# Fitting a nanobody to the strands of Rep

How do you cover a surface on which tryptophan, phenylalanine and leucine lie beside histidines, charged groups and exposed backbone? Burying the oily parts is favorable, but each polar group stripped of water needs a new partner. That is the problem posed by this site on the Rep protein of Escherichia coli, and our binder is a nanobody. A prediction model supplies every structure and binding outcome here, and none is measured.

The target, possibly a single domain of Rep: LAENPTARWLFLTLTVKNPPVGELRETLKQMNAAWERLTNRKEFAPVLGWLRSTEITYGNVLGGCHPHFHVVLWVPSSWF

The starting nanobody: QVQLVESGGGLVQPGGSLRLSCAASGFTSDDYVMAWFRQAPGKEREGVSWLSWSDGSTTYVDSVKDRFTISRHNANNTVYLQMNMLKPEDTAIYYCAAIVPDRRRPRGGLKTYWGQGTQVTVSS

Structure prediction before any mutation:
């Protein structure tokens, strides 16, 4: 009997407080670094695969921006 | 082998609607995600919407929430993208994608299959 006879898909959205547009590049660097730290944690080790997509939306007031990571995760059912 | 065929693209005025279809075949299980991506000229391909085939759950990028709806027809293995309130910024080639476990990898991983794309143009 396999330890992971079933697995599930999860959709995850990660975002931060809206930075000013001029800080977007640094904010994305910090988000990438945080993602790297997350994927290196022991709790992440059972994840069977993931794909990440970046979306940036812009506010219509004050010129802010709203970066998101959208992640598809393939995880064993026991991860919950 | 997984094959994906998109249809339904075209020219539409701002505020209009289009429905894209993706006929999928070649799956051996329900363990996959169907997705729509799009690529505007000069830009990287970006995600739009995802649907888990096994339980029907969905998600969307924020720029299309409340305007686009991903759905499926189980009997035909077909995924749809209903696009309402279209804007010029939605102009792109739209790709159907299937994200499946990569069974050739002993430690897992994902593989993506791509359709050939269908052009959506939103212009007056």
């Amino acid at each position: 009997l396999a330890e992971n006879p079933t697995a599930r898909w999860l959709f995850l959205t990660l975002t931060v407080k809206n930075p000013p547009v001029g800080e977007l590049r640094e904010t994305l660097k910090q988000m990438n670094a945080a993602w790297e730290r997350l994927t290196n944690r022991k709790e992440f080790a059972p994840v069977l695969g993931w794909l990440r997509s970046t979306e940036i939306t812009y506010g219509n007031v004050l010129g802010g921006c709203h970066p998101h990571f959208h992640v598809v995760l393939w995880v064993p059912s026991s991860w919950f | 082998q997984v094959q994906l065929v998109e249809s339904g693209g075209g020219l539409v005025q701002p505020g209009g609607s289009l429905r894209l279809s993706c006929a999928a075949s070649g799956f051996t299980s329900d363990d996959y995600v169907m997705a729509w991506f799009r690529q505007a000229p000069g830009k990287e391909r970006e995600g739009v919407s995802w649907l888990s085939w096994s339980d029907g759950s969905t998600t969307y990028v924020d720029s299309v929430k409340d305007r686009f709806t991903i759905s499926r027809h189980n009997a035909n293995n077909t995924v749809y993208l209903q696009m309402n309130m279209l804007k010029p910024e939605d102009t792109a080639i739209y790709y159907c994608a299937a994200i499946v476990p990569d069974r050739r990898r002993p430690r897992g991983g994902l593989k993506t299959y791509w359709g050939q794309g269908t052009q959506v143009t939103v212009s007056s």

Residues are numbered sequentially along each chain, with no antibody numbering scheme. Every mutation is in the binder, and each variant is made from, and compared with, the best design so far.

## I99W

Would I99W bind better or worse than the starting design? Worse, by prediction. In CDR3, I99 rests against the target's L51, but with tryptophan the model cannot place the binder reliably. The large, rigid ring may not fit there.

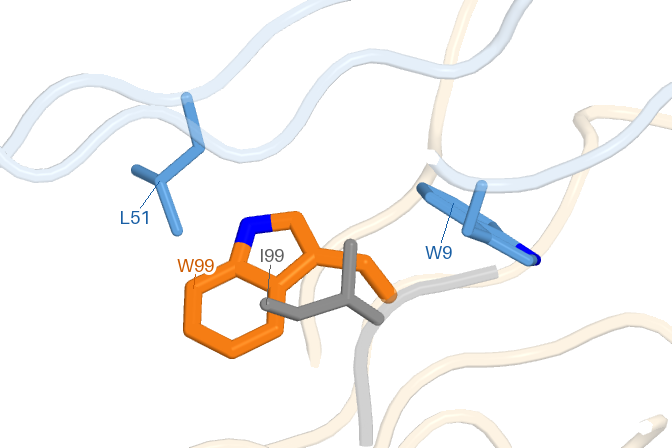
I99W near target W9 and L51, with the old side chain gray, the new one orange and target residues blue. Each close-up shows one of several predicted models, with close polar atoms joined by dashes; the description keeps to bonds found in a majority of the models.

## L51A/G108R

Does L51A/G108R hurt binding? Yes, predicted binding suffers. The binder's position 51, in CDR2, only grazes target F11 with either side chain. In CDR3, R108 brushes target L48 and G49, where glycine brushed only L48. The framework's G47 also loses its backbone hydrogen bond to target S53, but we cannot say which mutation is responsible.

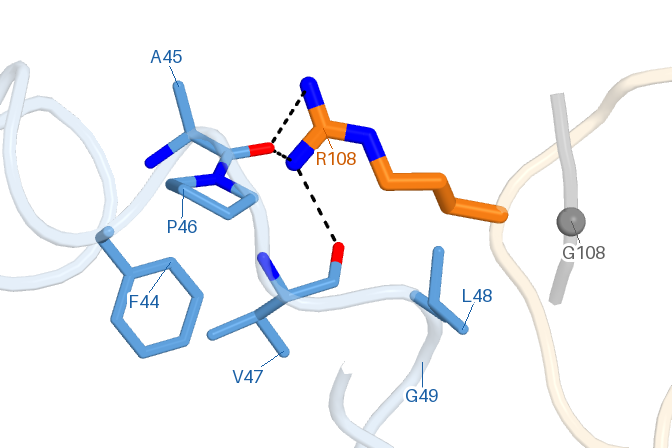
G108R beside the target stretch from F44 to G49.

## L110M

Would L110M be worth keeping? No, predicted binding declines sharply. L110 in CDR3 nestles among target W9, G49, W50, L51 and W74, whereas methionine yields no dependable complex. Both side chains are hydrophobic, so leucine's branched shape probably matters.

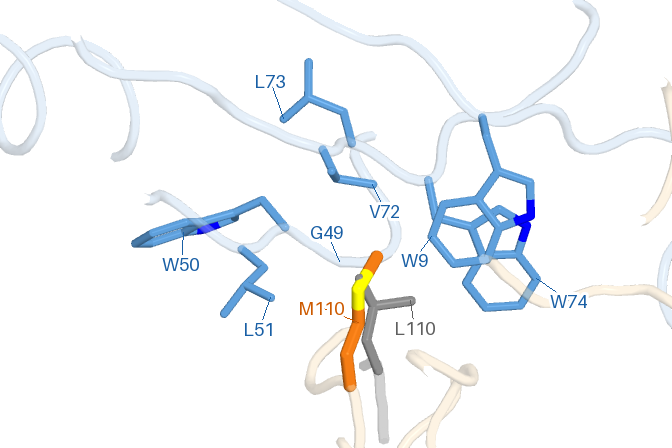
L110M among target W9, G49, W50, L51 and W74.

## D30K

How would D30K change engagement with the target? It strengthens it in the model, and becomes the best design so far. Neither aspartate nor lysine at this CDR1 position holds a lasting contact with the target. Reversing the charge might help at a distance, but the contacts do not explain the gain.

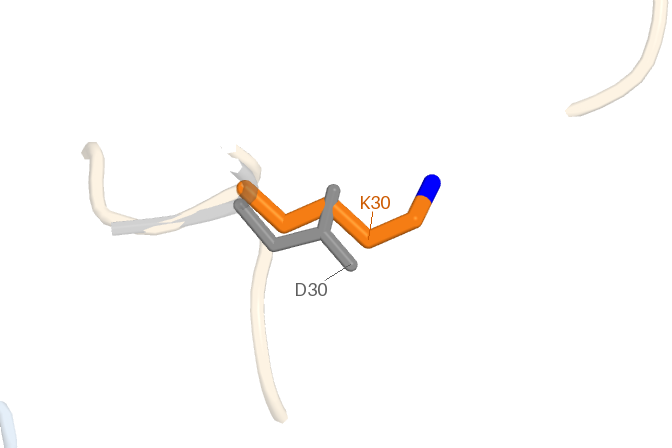
D30K, with no target residue close enough to draw.

## G108L/G109S

Would G108L/G109S bind better or worse than the D30K design? It is predicted to bind worse. L108 settles against target L48, which glycine hardly reached, but S109 loses the backbone hydrogen bond that G109 made with that residue. Replacing neighboring glycines may restrict how CDR3 bends, though their effects are not separated.

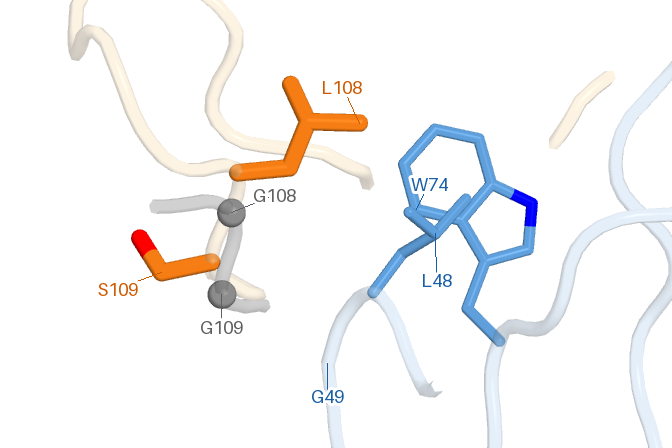
G108L/G109S near target L48, G49 and W74.

## G108D/L110G

Is G108D/L110G harmful? Yes, predicted binding suffers badly, and no trustworthy arrangement emerges. Glycine removes the side chain that filled the hydrophobic patch around target W9 and W74, while aspartate puts a charge near target L48. The missing leucine is a likely cause, although the aspartate may contribute.

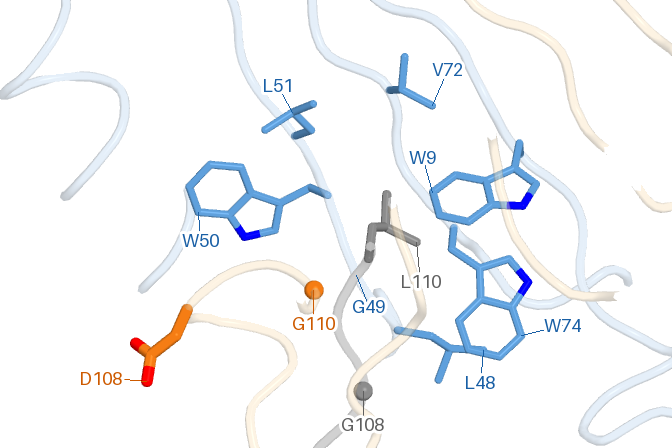
G108D/L110G near target W9, L48, L51 and W74.

## D31F

If we adopted D31F, would it earn its place? No, computed binding falls steeply. D31 in CDR1 leans on target W74, so an aromatic partner might seem attractive. Yet phenylalanine leaves the binder without a convincing position, suggesting that this spot needs aspartate's small size, its charge, or both.

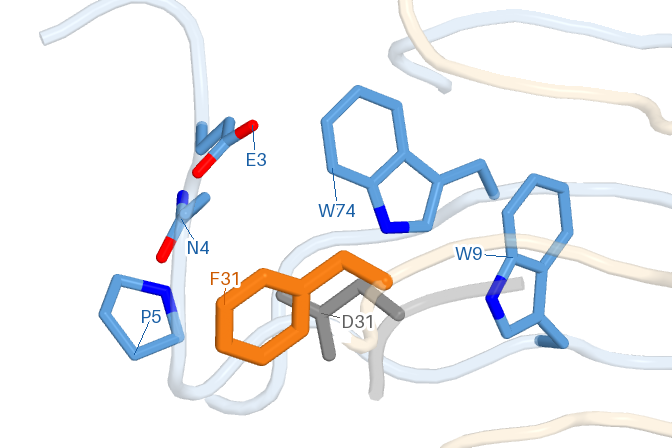
D31F near target E3, N4, W9 and W74.

## L110I

What does L110I do to engagement? It weakens it in the prediction. Isoleucine keeps leucine's contacts with target W9 and G49 through L51 but misses W74, and the binder's S52 leaves target W9. Moving the branch closer to the backbone apparently spoils the reach across the patch.

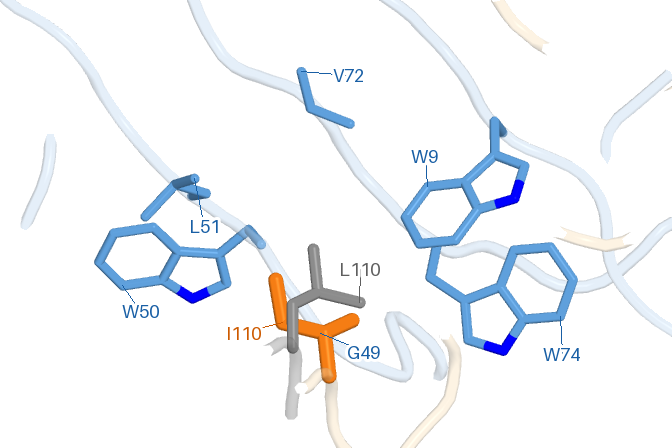
L110I among target W9, G49, W50, L51 and W74.

## I99V/G108N

Would I99V/G108N bind better or worse? Neither, the prediction is about the same, so we stay with D30K. I99 touches target W9 and L51 in that design, and the shorter valine keeps only W9. N108 gains packing on target G49 and a hydrogen bond to the target's W50 backbone.

Elsewhere, the binder's D31 trades packing on target W74 for a hydrogen bond to W9, while its S52 and L110 lose target W9 and L51, respectively. Gains and losses may cancel.

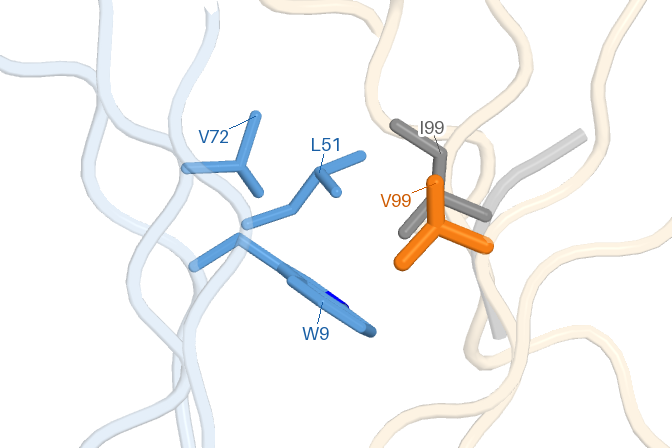
I99V near target W9, L51 and V72.

## L110M with K30 in place

Does L110M hurt binding now that the binder carries K30? Yes, predicted binding again suffers greatly. Leucine's packing between target W9 and W74 gives way to a complex the model cannot settle, so the CDR1 mutation offers no rescue.

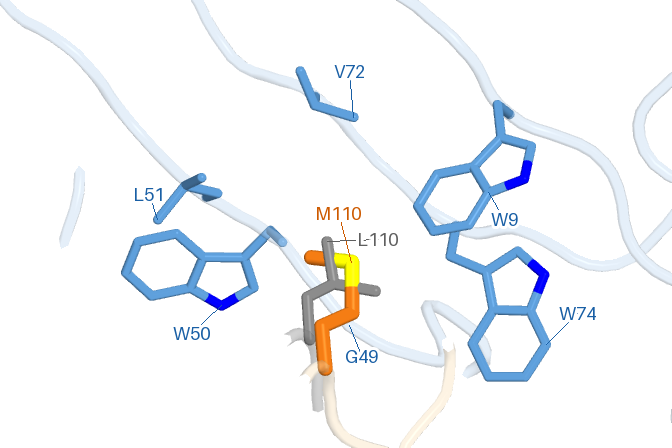
L110M near target W9, L51, V72 and W74.

## P101V/G109M

Is P101V/G109M worth adopting? No, modelled binding drops a long way. In CDR3, valine retains proline's contacts with target W9 and W74, but M109 lacks glycine's backbone bond to target L48, and the binder's L110 loses target W74. Proline and glycine both shape loops, so either replacement could have shifted this one.

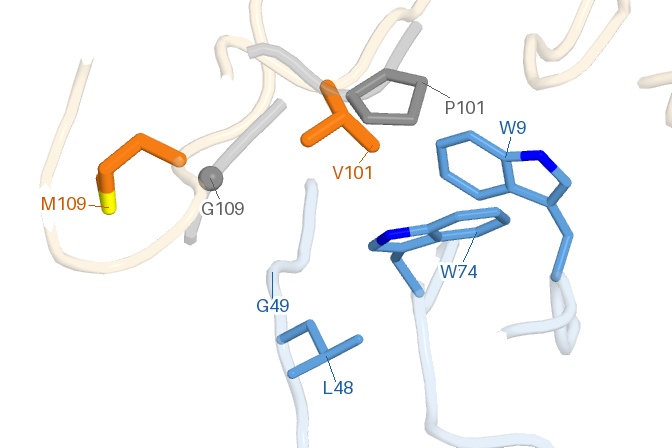
P101V/G109M near target W9, L48, G49 and W74.

## Y32I/L110V

How does Y32I/L110V affect engagement? It is predicted to weaken it. Position 32 in CDR1 only skims target W9 before and after. V110 keeps target W9 and G49 but loses W50, L51 and W74, and the binder's S52 parts from W9. Valine looks too short, though I32 may share the blame.

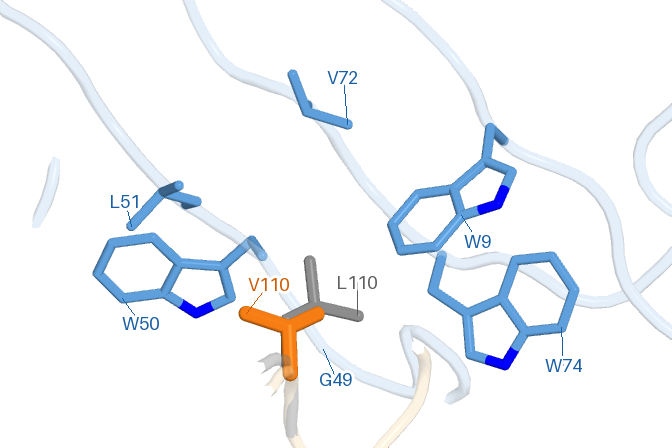
L110V near target W9, G49, W50, L51 and W74.

## I99W/P101F

Would I99W/P101F do better or worse than the best design so far? Far worse, as modelled. The original side chains together cover target W9, L51 and W74, while the aromatic pair gives no reliable placement. Crowding is plausible, since I99W alone was already unfavorable.

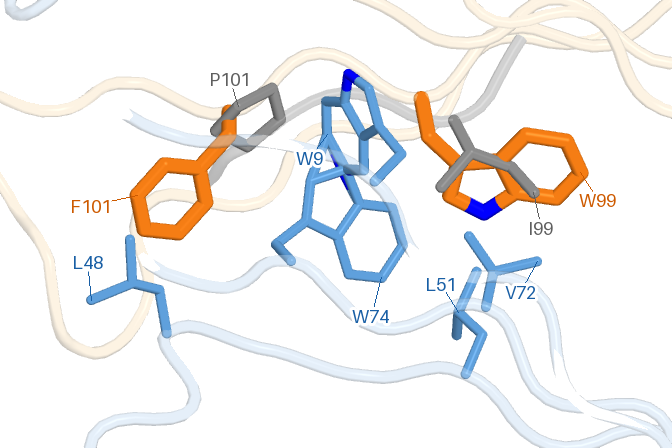
I99W/P101F near target W9, L51 and W74.

## V33F

Does V33F cost us anything? Yes, a great deal of predicted binding. V33 in CDR1 fits against target W9 and F11, and with phenylalanine no credible complex forms. Those target rings probably leave room for only a compact partner.

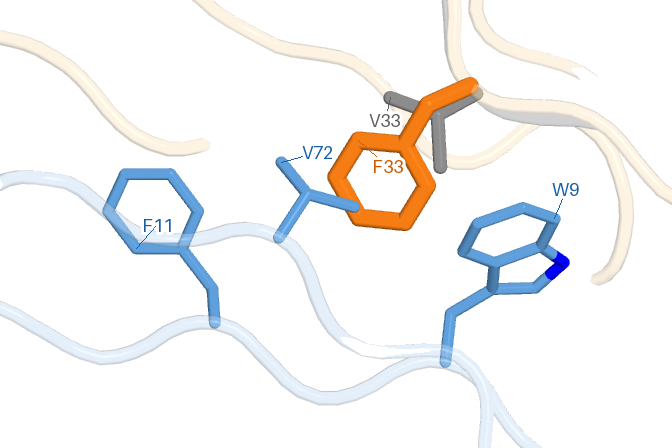
V33F beside target W9, F11 and V72.

## R103Y

Would R103Y be a mutation to keep? Yes, predicted binding improves, and we carry it forward with D30K. Arginine at this CDR3 position has no persistent partner, and tyrosine only lightly meets target N4 and W74.

The larger change is in CDR1. K30 now packs against target L1 and forms a backbone hydrogen bond with A2, while D31 meets target E3. Tyrosine may therefore act indirectly, helping the target's N-terminus settle beside the binder.

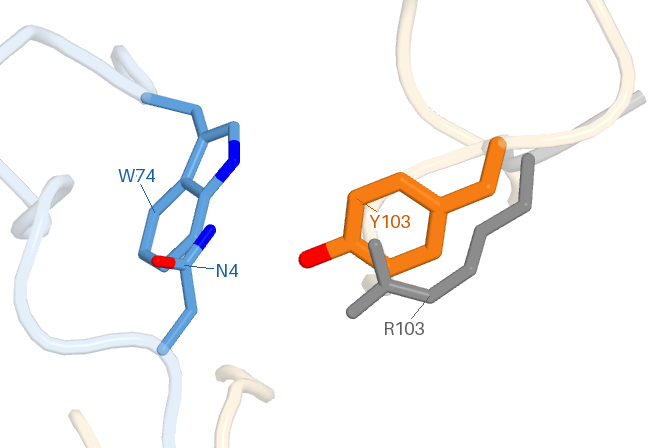
R103Y near target N4 and W74.

## Y32V/T59K

How would Y32V/T59K alter engagement? It strengthens it in the prediction, so both mutations join the best design so far. V32, like tyrosine, scarcely reaches target W9. In CDR2, T59 touched target F11, whereas K59 lies along F11 and H70 and hydrogen bonds to T13 and H70. Lysine suits such a mixed surface, with a hydrocarbon stem and a polar tip.

The binder's T28 and S29 also gain hydrogen bonds to the backbone of target A2, although S52 leaves target W9 and D31 sits near the like-charged target E3. Neither mutation is tested alone, so the credit stays with the pair.

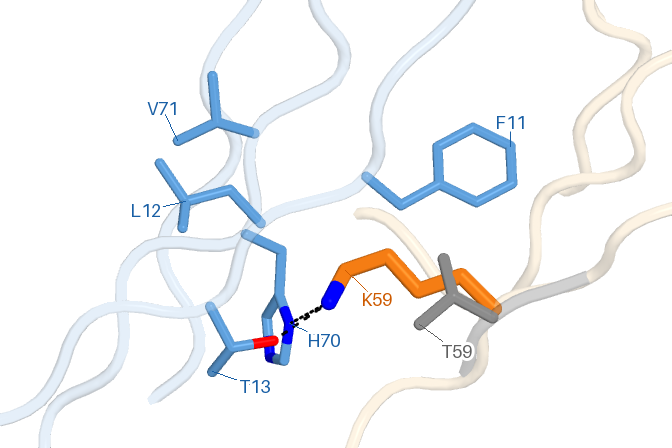
T59K near target F11, T13 and H70.

## S29T

Would S29T bind better or worse? Neither, it is predicted to bind about equally, and is not kept. Threonine preserves the CDR1 serine's hydrogen bond to the backbone of target A2, presumably through its own hydroxyl. Packing between position 29 and A2, and between the binder's D31 and target N4, disappears at little apparent cost.

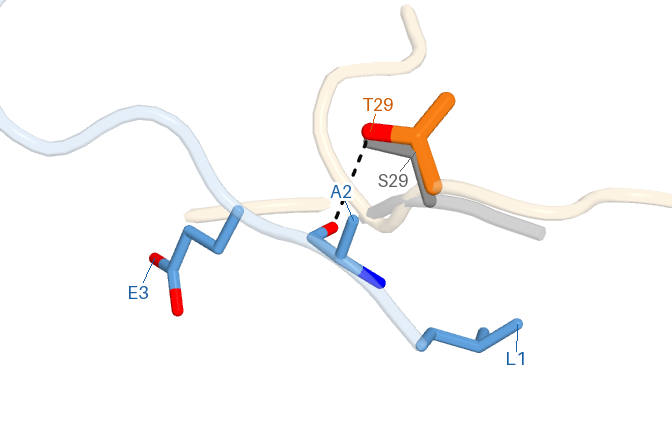
S29T beside target L1, A2 and E3.

## S29T/G108A

Does S29T/G108A impair binding? No, it is essentially neutral in the model, and the best design so far stands. T29 keeps both the hydrogen bond and the packing at target A2, while A108 gives up glycine's faint contact with target L48. The binder's I99 gains target W9, D31 loses target N4, and G109 loses its backbone bond to target L48. That bond therefore seems dispensable here, so its loss may not explain the earlier declines.

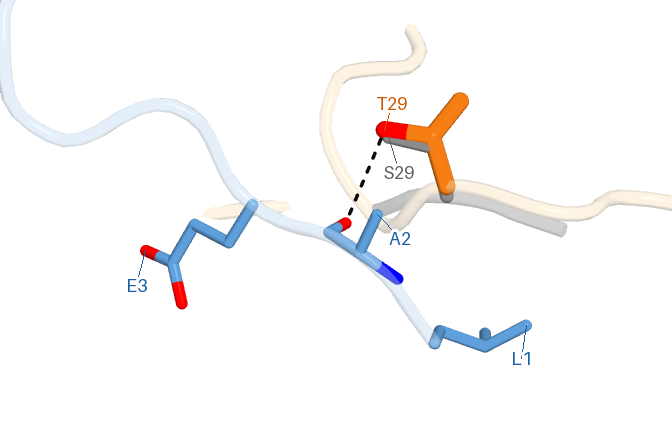
S29T, from S29T/G108A, beside target L1, A2 and E3.

## D31N

Would D31N be worth keeping? No, predicted binding declines severely. Asparagine removes the like-charge pairing with target E3, but aspartate also packs against target E3, N4 and W74 and hydrogen bonds to the N4 backbone. N31 retains only W74.

Although the binder's I99 gains target W9, T28 and S29 lose their bonds to target A2, and K30 loses target L1. Since both a bulky replacement and one of similar size fare poorly, the carboxylate itself probably matters.

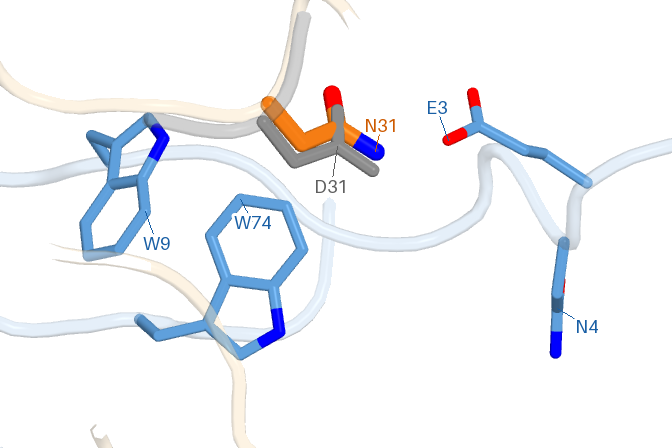
D31N near target E3, N4, W9 and W74.

## What this target wants from a binder

The best design overall carries D30K/Y32V/T59K/R103Y and is predicted to bind far better than the start, with a confidently modelled interface.

Its sequence: QVQLVESGGGLVQPGGSLRLSCAASGFTSKDVVMAWFRQAPGKEREGVSWLSWSDGSTKYVDSVKDRFTISRHNANNTVYLQMNMLKPEDTAIYYCAAIVPDYRRPRGGLKTYWGQGTQVTVSS

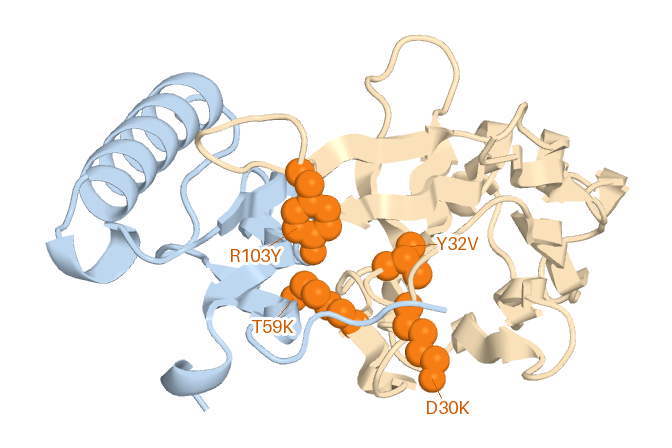
The final complex, with the target pale blue, the binder pale orange and side chains that differ from the start as orange spheres.

The predictions favor compact hydrophobic side chains around target W9, F11, L51 and W74. In the binder, that means leucine at 110, valine at 33, isoleucine or possibly valine at 99, and the original proline at 101.

Around that core, they favor CDR1 lying along the target's N-terminus, with backbone bonds from T28 and K30, serine or threonine at 29, and aspartate at 31. Tyrosine at 103 appears to support this arrangement. Lysine at 59, introduced with valine at 32, reaches target T13 and H70.

The modelled interface also rests on binder residues that are never varied. W50 packs against target F11, S53, H70 and V72, D55 forms a salt bridge with target R8, and framework residues G47 and V61 through S63 meet target S53, E55, H68 and H70.

The predictions argue against large rings at binder positions 31, 33 and 99, against even conservative substitutes for L110, and against neutralizing D31 merely because another acid lies nearby.